# Tuning a nanobody against a cytidyltransferase-like protein

A loop phenylalanine, met by several nanobody side chains at once, is the landmark of this site. The target is a cytidyltransferase-like domain-containing protein from Bacteria candidate phyla, possibly just one domain of it. Every structure and every effect on binding described here was computed rather than measured.

Target sequence: MIFGSFDFLHAGHFHFFEFAKKQGDKLVVVIARDKNIEKIKGKKPFHSEADRKKMLAQIRFIDEVYLGDLKNVYKIIRTINPDIIALGYDQEVFVENLARYLKENNFKTKIVRAKPYKSNIYKSSKMKKYLERFI

Starting nanobody: QVQLQESGGGLVQPGGSLRLSCAASGRSIKDYSASWFRQAPGKEREFVAVAIAGTNFRFYADSVQGRFTVSRDDAKNTVYLQMNSLKPEDTAVYYCAIVGFDPSGKPSAYWGQGTQVTVSA

Structure prediction before any mutation:
Amino acid sequence: MIFGSFDFLHAGHFHFFEFAKKQGDKLVVVIARDKNIEKIKGKKPFHSEADRKKMLAQIRFIDEVYLGDLKNVYKIIRTINPDIIALGYDQEVFVENLARYLKENNFKTKIVRAKPYKSNIYKSSKMKKYLERFI
Amino acid sequence: QVQLQESGGGLVQPGGSLRLSCAASGRSIKDYSASWFRQAPGKEREFVAVAIAGTNFRFYADSVQGRFTVSRDDAKNTVYLQMNSLKPEDTAVYYCAIVGFDPSGKPSAYWGQGTQVTVSA
């Protein structure tokens, strides 16, 4: 299972999808809702949640795509009960909150971390800030 | 600063073809993902096609799949939309948009002014 807005896809996202697929038999993607992105970023996403869902469904590494819950981001974890959650290198705050949630609710789910895609290109703090705004 | 200029719109009969161009100026767009959107009168803007920078991935809305092809020519700093088998429901203003990083590493999105496509019997 992976989480993200996936509003603006790039080659780094495709490498992350491949990494996540290799962790298990089935890759499930949960996407952030338009309303939640708008609250956090102060503006509408570049692609609607409907378009983002359809676009991700065409990617060969991705088996299933779900819209996240509007109120509780962790609700889908209980519904799907994944064996593994893969998180990107830039999801540090979410990693900490997720690890606490899994422990407190007695989930056996393992958290794995992906390395940065083309780390020499994305070593700049400017490039990192760009990715953080869209993931 | 990047400026986008769409061209190639016009009036065409059903079944006809048009090729839209989106010429960029100000800097190279090779590292930008490029998208086409359209807006018919009284409707919300809808997604048409996207070409993801740094990949061969292309994605199309269901309504245009198999009829439209997005492409790019980085040497000409231009993005294209080939529209074949045009239908009356394709009538809209077509917008080009790009998303990526400027030279300072700042995330940027740029929009064109649009070009009218009219498909009528």

Numbering runs sequentially along each chain, with no antibody scheme. That phenylalanine, target F46, initially lay against nanobody F37, V99 and W111. CDR2 covered target L9, H10, A11 and F14 and reached the helix carrying target K54, M55 and Q58. Each round mutated the best design so far and was compared with it.

## Round 1: F59→E

F59→E made predicted binding much weaker. The CDR2 ring had rested on target K54, M55 and Q58, and the variant could not be placed confidently. Glutamate might pair with lysine, but is probably a poor substitute for a broad nonpolar face.

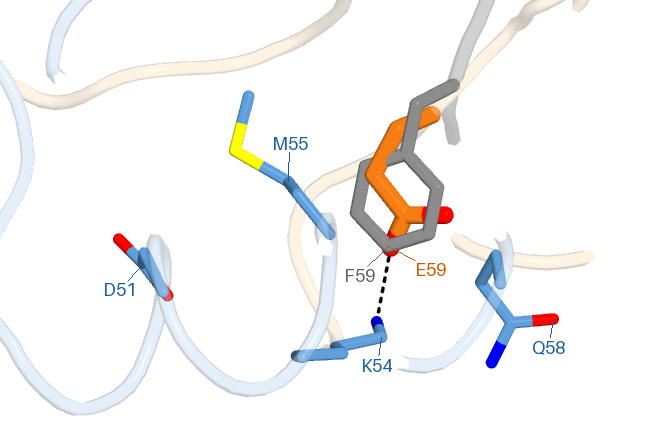
F59→E near target K54, M55 and Q58, with the old side chain gray, the new one orange and target residues blue. Here and below, any dashes link polar atoms that lie close in one sampled model; a bond that most other predictions lack is treated as absent in the text.

## Round 2: S33→T and A109→D

With S33→T and A109→D, the modelled interaction got stronger, and both were kept. In CDR1, threonine preserved serine's hydrogen bond to the target L9 backbone. In CDR3, alanine had lacked a steady partner, whereas aspartate formed a salt bridge with target K43. That bridge is the likelier explanation, though neither mutation was tested alone.

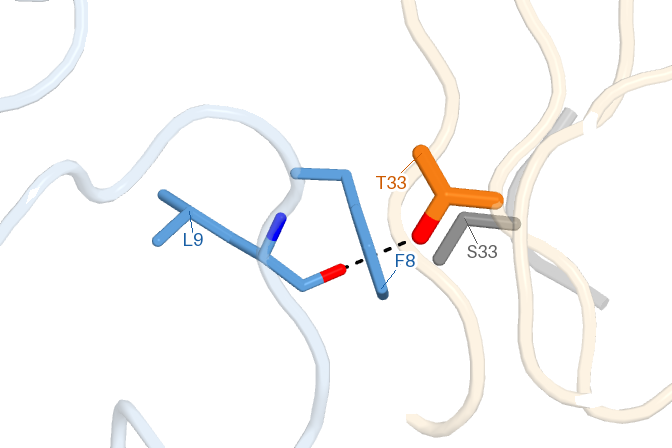
S33→T beside target F8 and L9.

## Round 3: I52→R

After I52→R, predicted binding was far weaker, with no reliable pose. This CDR2 isoleucine had nestled against target L9, H10 and F14, a largely nonpolar patch that presumably cannot accommodate a long, charged side chain.

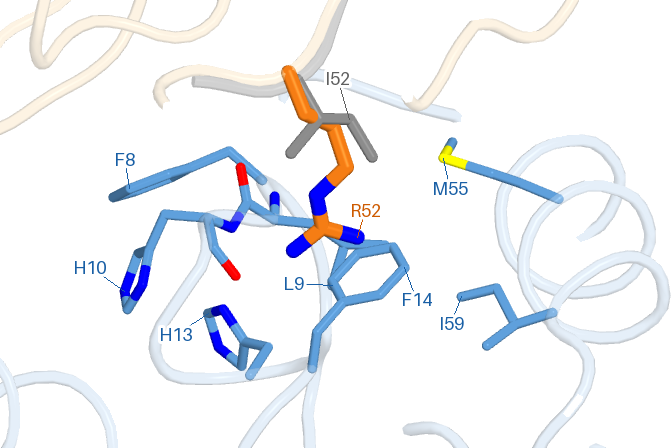
I52→R laid onto the earlier pose, near target L9, H10 and F14.

## Round 4: G54→S and F101→L

G54→S with F101→L weakened predicted binding. CDR2 glycine had grazed target A11, and CDR3 phenylalanine had met target F8. The nanobody now docked differently, with serine against target K128 and leucine against target H10 and Y117. Losing either the aromatic pairing or glycine's flexibility could have prompted the move.

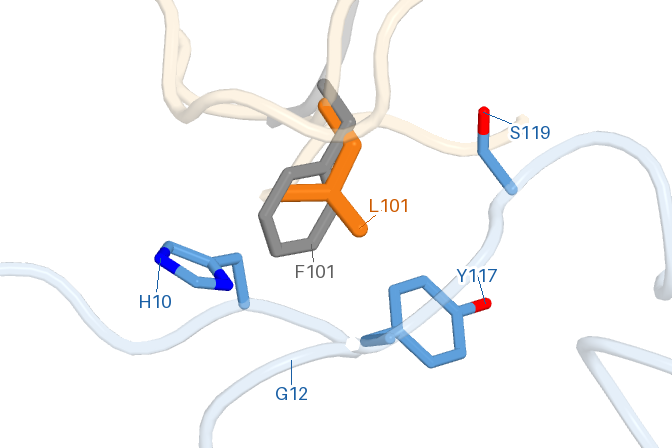
F101→L near target H10 and Y117, with the old binder laid onto the new pose.

## Round 5: G100→Y and G105→V

The modelled interaction became much weaker with G100→Y and G105→V. These CDR3 glycines had only brushed target F8 and K126, respectively, yet replacing them left no trustworthy pose. The loop may need their small size or backbone freedom.

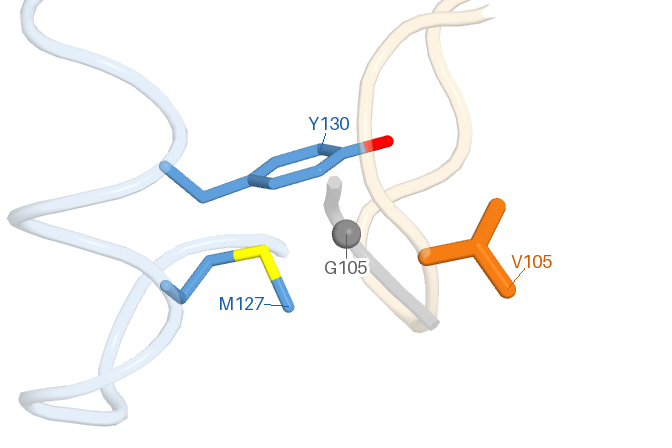
G105→V near target M127 and Y130.

## Round 6: I52→M and T55→Y

Combining I52→M and T55→Y in CDR2 gave weaker predicted binding. Methionine retained target L9, H10 and F14, while tyrosine kept target F14 but lost A11. The pose shifted, gaining a salt bridge from nanobody E44 to target K44 but pulling nanobody S35, A97 and V99 off target F46. The added bulk may have levered the surfaces apart.

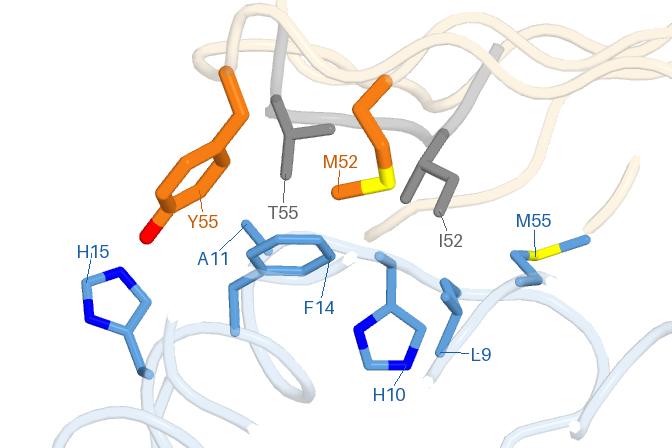
I52→M and T55→Y near target L9, H10, A11 and F14.

## Round 7: V99→H and F101→T

For V99→H and F101→T, predicted binding was much weaker. Both original CDR3 residues had touched target F8, with valine also reaching target F46. No confident pose emerged, plausibly because more polar side chains suit these rings poorly.

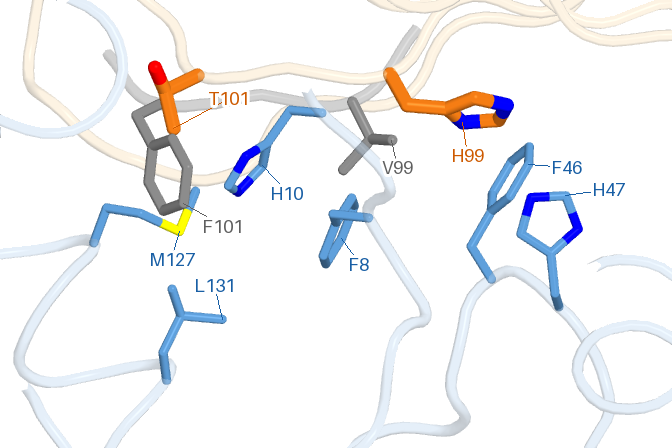
V99→H and F101→T near target F8, H10 and F46.

## Round 8: P107→E

P107→E strengthened the modelled interaction and was carried forward. The CDR3 proline had no consistent contact by this stage. Glutamate lay against target F8 and formed a salt bridge with target K41, while nanobody D109 gained contact with target F46. These gains apparently outweighed the nearby negative charge of target D7.

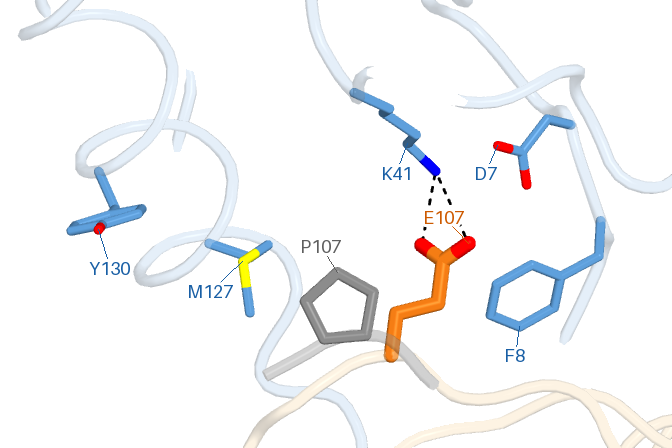
P107→E among target D7, F8 and K41.

## Round 9: T55→V and V99→L

Predicted binding was weaker with T55→V and V99→L. Valine still met target A11 and F14, and leucine still met target F8 and F46. Elsewhere, nanobody T33 gained target F8, V50 lost target H47, and E107 moved away from target D7. The contacts offer no clear explanation.

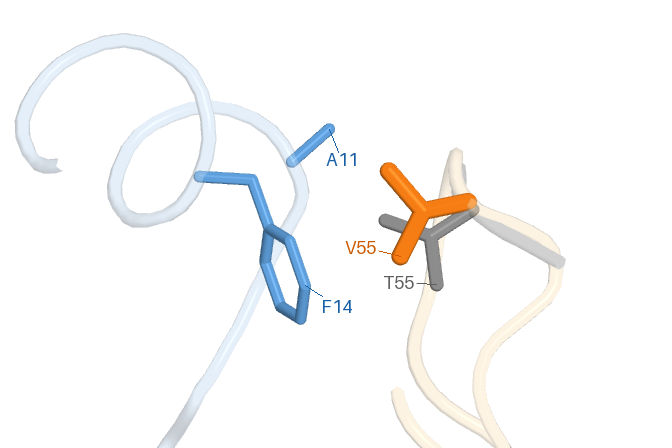
T55→V beside target A11 and F14.

## Round 10: I52→V and V99→A

I52→V and V99→A made predicted binding stronger, and both joined the best design so far. Valine held target L9 and H10 but gave up F14, while alanine still reached target F8 and F46. Nanobody S35 gained a hydrogen bond to target H47. Trimming one or both side chains may have let the surfaces seat better.

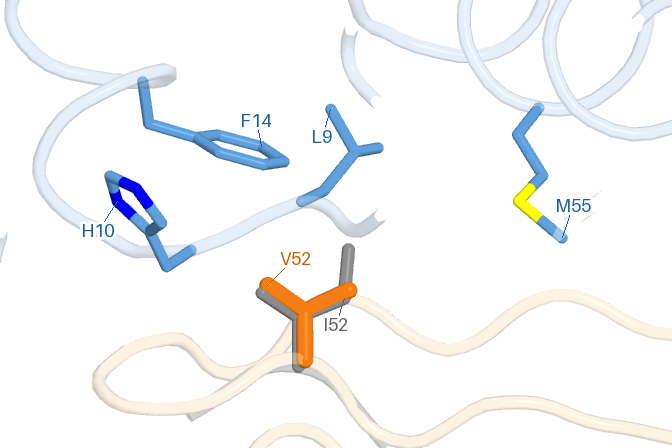
I52→V near target L9, H10 and F14.

## Round 11: A97→F and G100→P

Introducing A97→F and G100→P into CDR3 left the modelled interaction far weaker. Phenylalanine added target F8 to alanine's contact with F46, and the proline backbone hydrogen-bonded to target Y130. However, the pose shifted and nanobody S35 lost both target F46 and its hydrogen bond to H47. Crowding or a stiffer loop could be responsible.

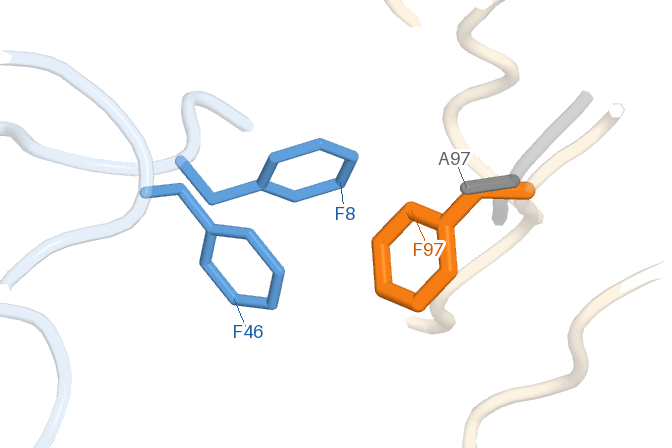
A97→F beside target F8 and F46.

## Round 12: F57→L and E107→L

F57→L plus E107→L produced much weaker predicted binding. The CDR2 ring had spanned target F14, Q58 and I59, but leucine reached only F14. Nanobody E107, by now bridging to target K126, gave way to a residue with no steady partner. The pose also moved, breaking the backbone hydrogen bond between nanobody A53 and target A11. Both mutations plausibly contributed.

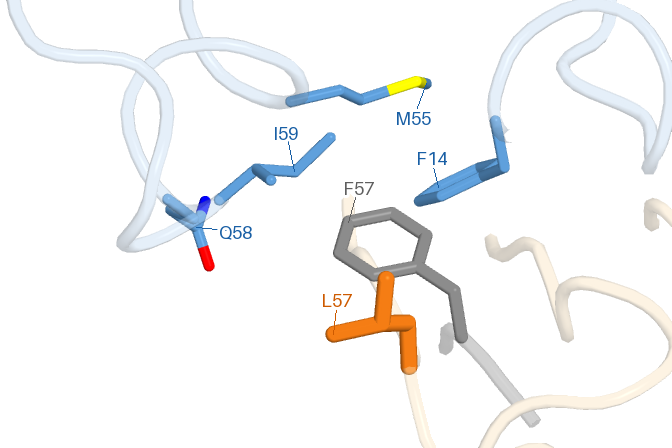
F57→L near target F14, Q58 and I59.

## Round 13: A99→L and F101→L

With A99→L and F101→L, the modelled interaction got much weaker. Nanobody L99 kept target F8 and F46 and also pressed against charged target D7. Nanobody L101 retained target F8 but lost Y122 and K123, which the ring had come to cover. Leucine may be too bulky at the first position and too small at the second.

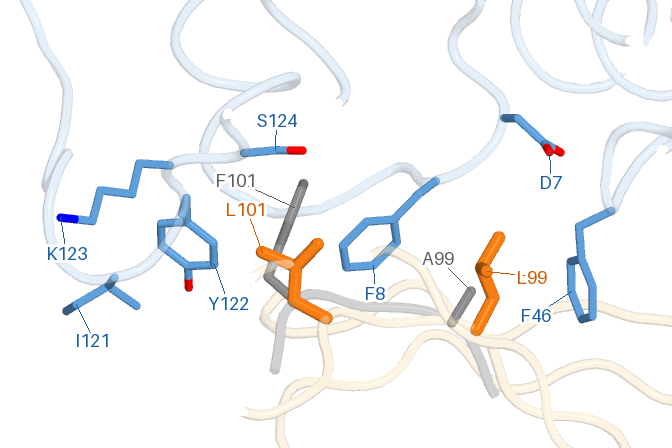
A99→L and F101→L near target D7, F8, F46, Y122 and K123.

## Round 14: D31→E and F101→W

D31→E and F101→W together weakened predicted binding. The CDR1 glutamate stayed on target I121 and added a hydrogen bond to target Y122. Tryptophan kept target F8, Y122 and K123 and added H10. The contacts don't explain this result, a reminder that touching more need not mean fitting better.

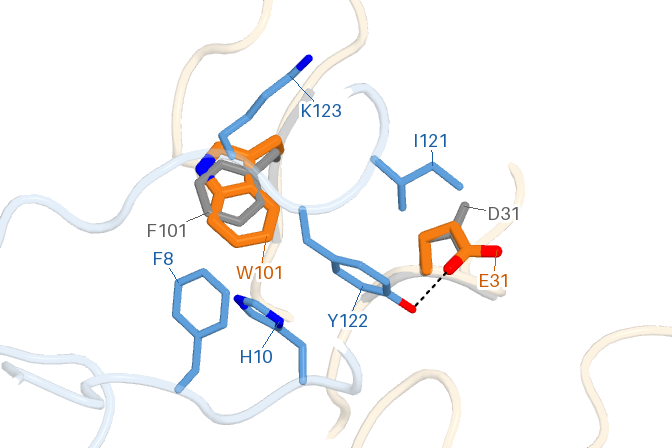
D31→E and F101→W near target F8, H10, I121 and Y122.

## Round 15: F59→M and G105→N

Following F59→M and G105→N, predicted binding was weaker. Methionine still lay on target K54, M55 and Q58, and asparagine, like glycine, only skimmed target K123. The backbone bond from nanobody A53 to target A11 disappeared. A flexible chain may brace CDR2 less well than a ring, though the lost glycine could also matter.

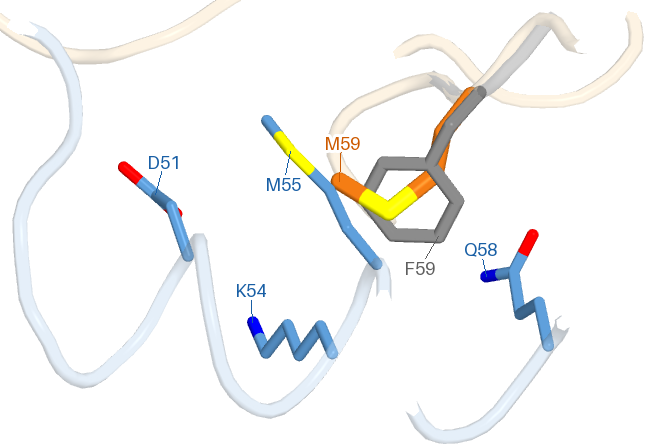
F59→M against target K54, M55 and Q58.

## Round 16: I98→F and E107→S

The pair I98→F and E107→S made the modelled interaction weaker. CDR3 position 98 remained at the fringe of target F46. Serine kept contact with target F8 and removed the like-charge pairing with target D7, but forfeited the salt bridge to target K126, probably the larger effect.

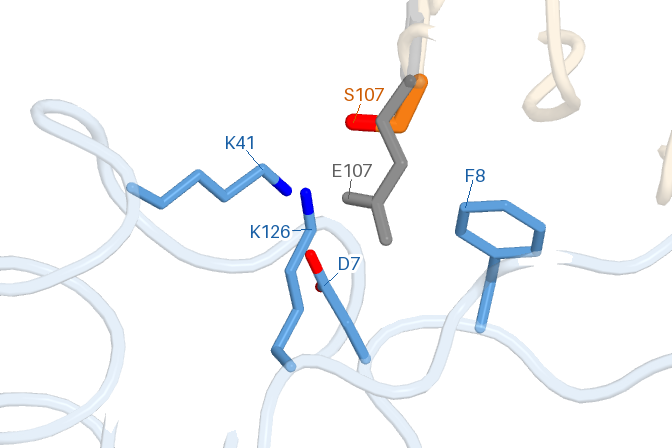
E107→S near target D7, F8, K41 and K126.

## Round 17: F57→P and A99→L

F57→P with A99→L left predicted binding far weaker. Proline kept target F14 but lost Q58 and I59, while leucine stayed on target F8 and F46. In the shifted pose, the hydrogen bonds from nanobody S35 to target H47 and from nanobody A53 to target A11 both broke. Proline may have distorted CDR2, with leucine adding crowding.

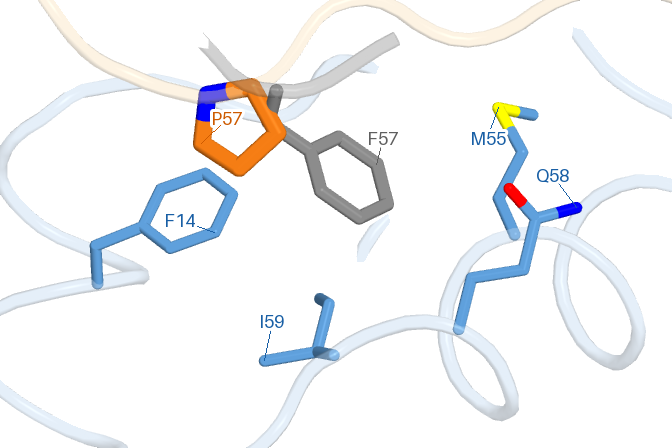
F57→P near target F14, Q58 and I59.

## What this target wants

The best design overall came from round 10 and carried S33→T, I52→V, V99→A, P107→E and A109→D. Its predicted binding was much stronger than the starting nanobody's, and its interface was modelled with confidence.

Final nanobody: QVQLQESGGGLVQPGGSLRLSCAASGRSIKDYTASWFRQAPGKEREFVAVAVAGTNFRFYADSVQGRFTVSRDDAKNTVYLQMNSLKPEDTAVYYCAIAGFDPSGKESDYWGQGTQVTVSA

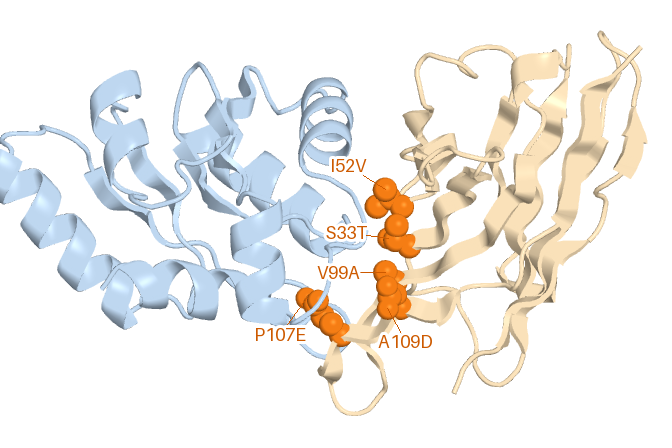
The whole final complex, with the target pale blue, the binder pale orange and side chains that differ from the start as orange spheres.

The predictions favor small side chains in the middle of the interface: nanobody A97 and A99 by the target's F8 and F46 rings, and V52 against target L9 and H10. Around them, they favor phenylalanine at nanobody 57 for target F14, Q58 and I59, at 59 for target K54, M55 and Q58, and at 101 for target F8, Y122 and K123. Framework F37, F47 and W111 added aromatic packing but were never varied.

Acidic residues at nanobody 107 and 109 suit the target's lysines, K126 and K43 in the final model. Hydrogen bonds from nanobody T33, S35 and A53 to target L9, H47 and A11 appear worth preserving.

The predictions argue against charge at nanobody 52 or 59, extra bulk at 52, 97 or 99, and replacing those phenylalanines or the glycines at 100 and 105. Only the warning about charge rests on single mutations, so the others are inferences from pairs.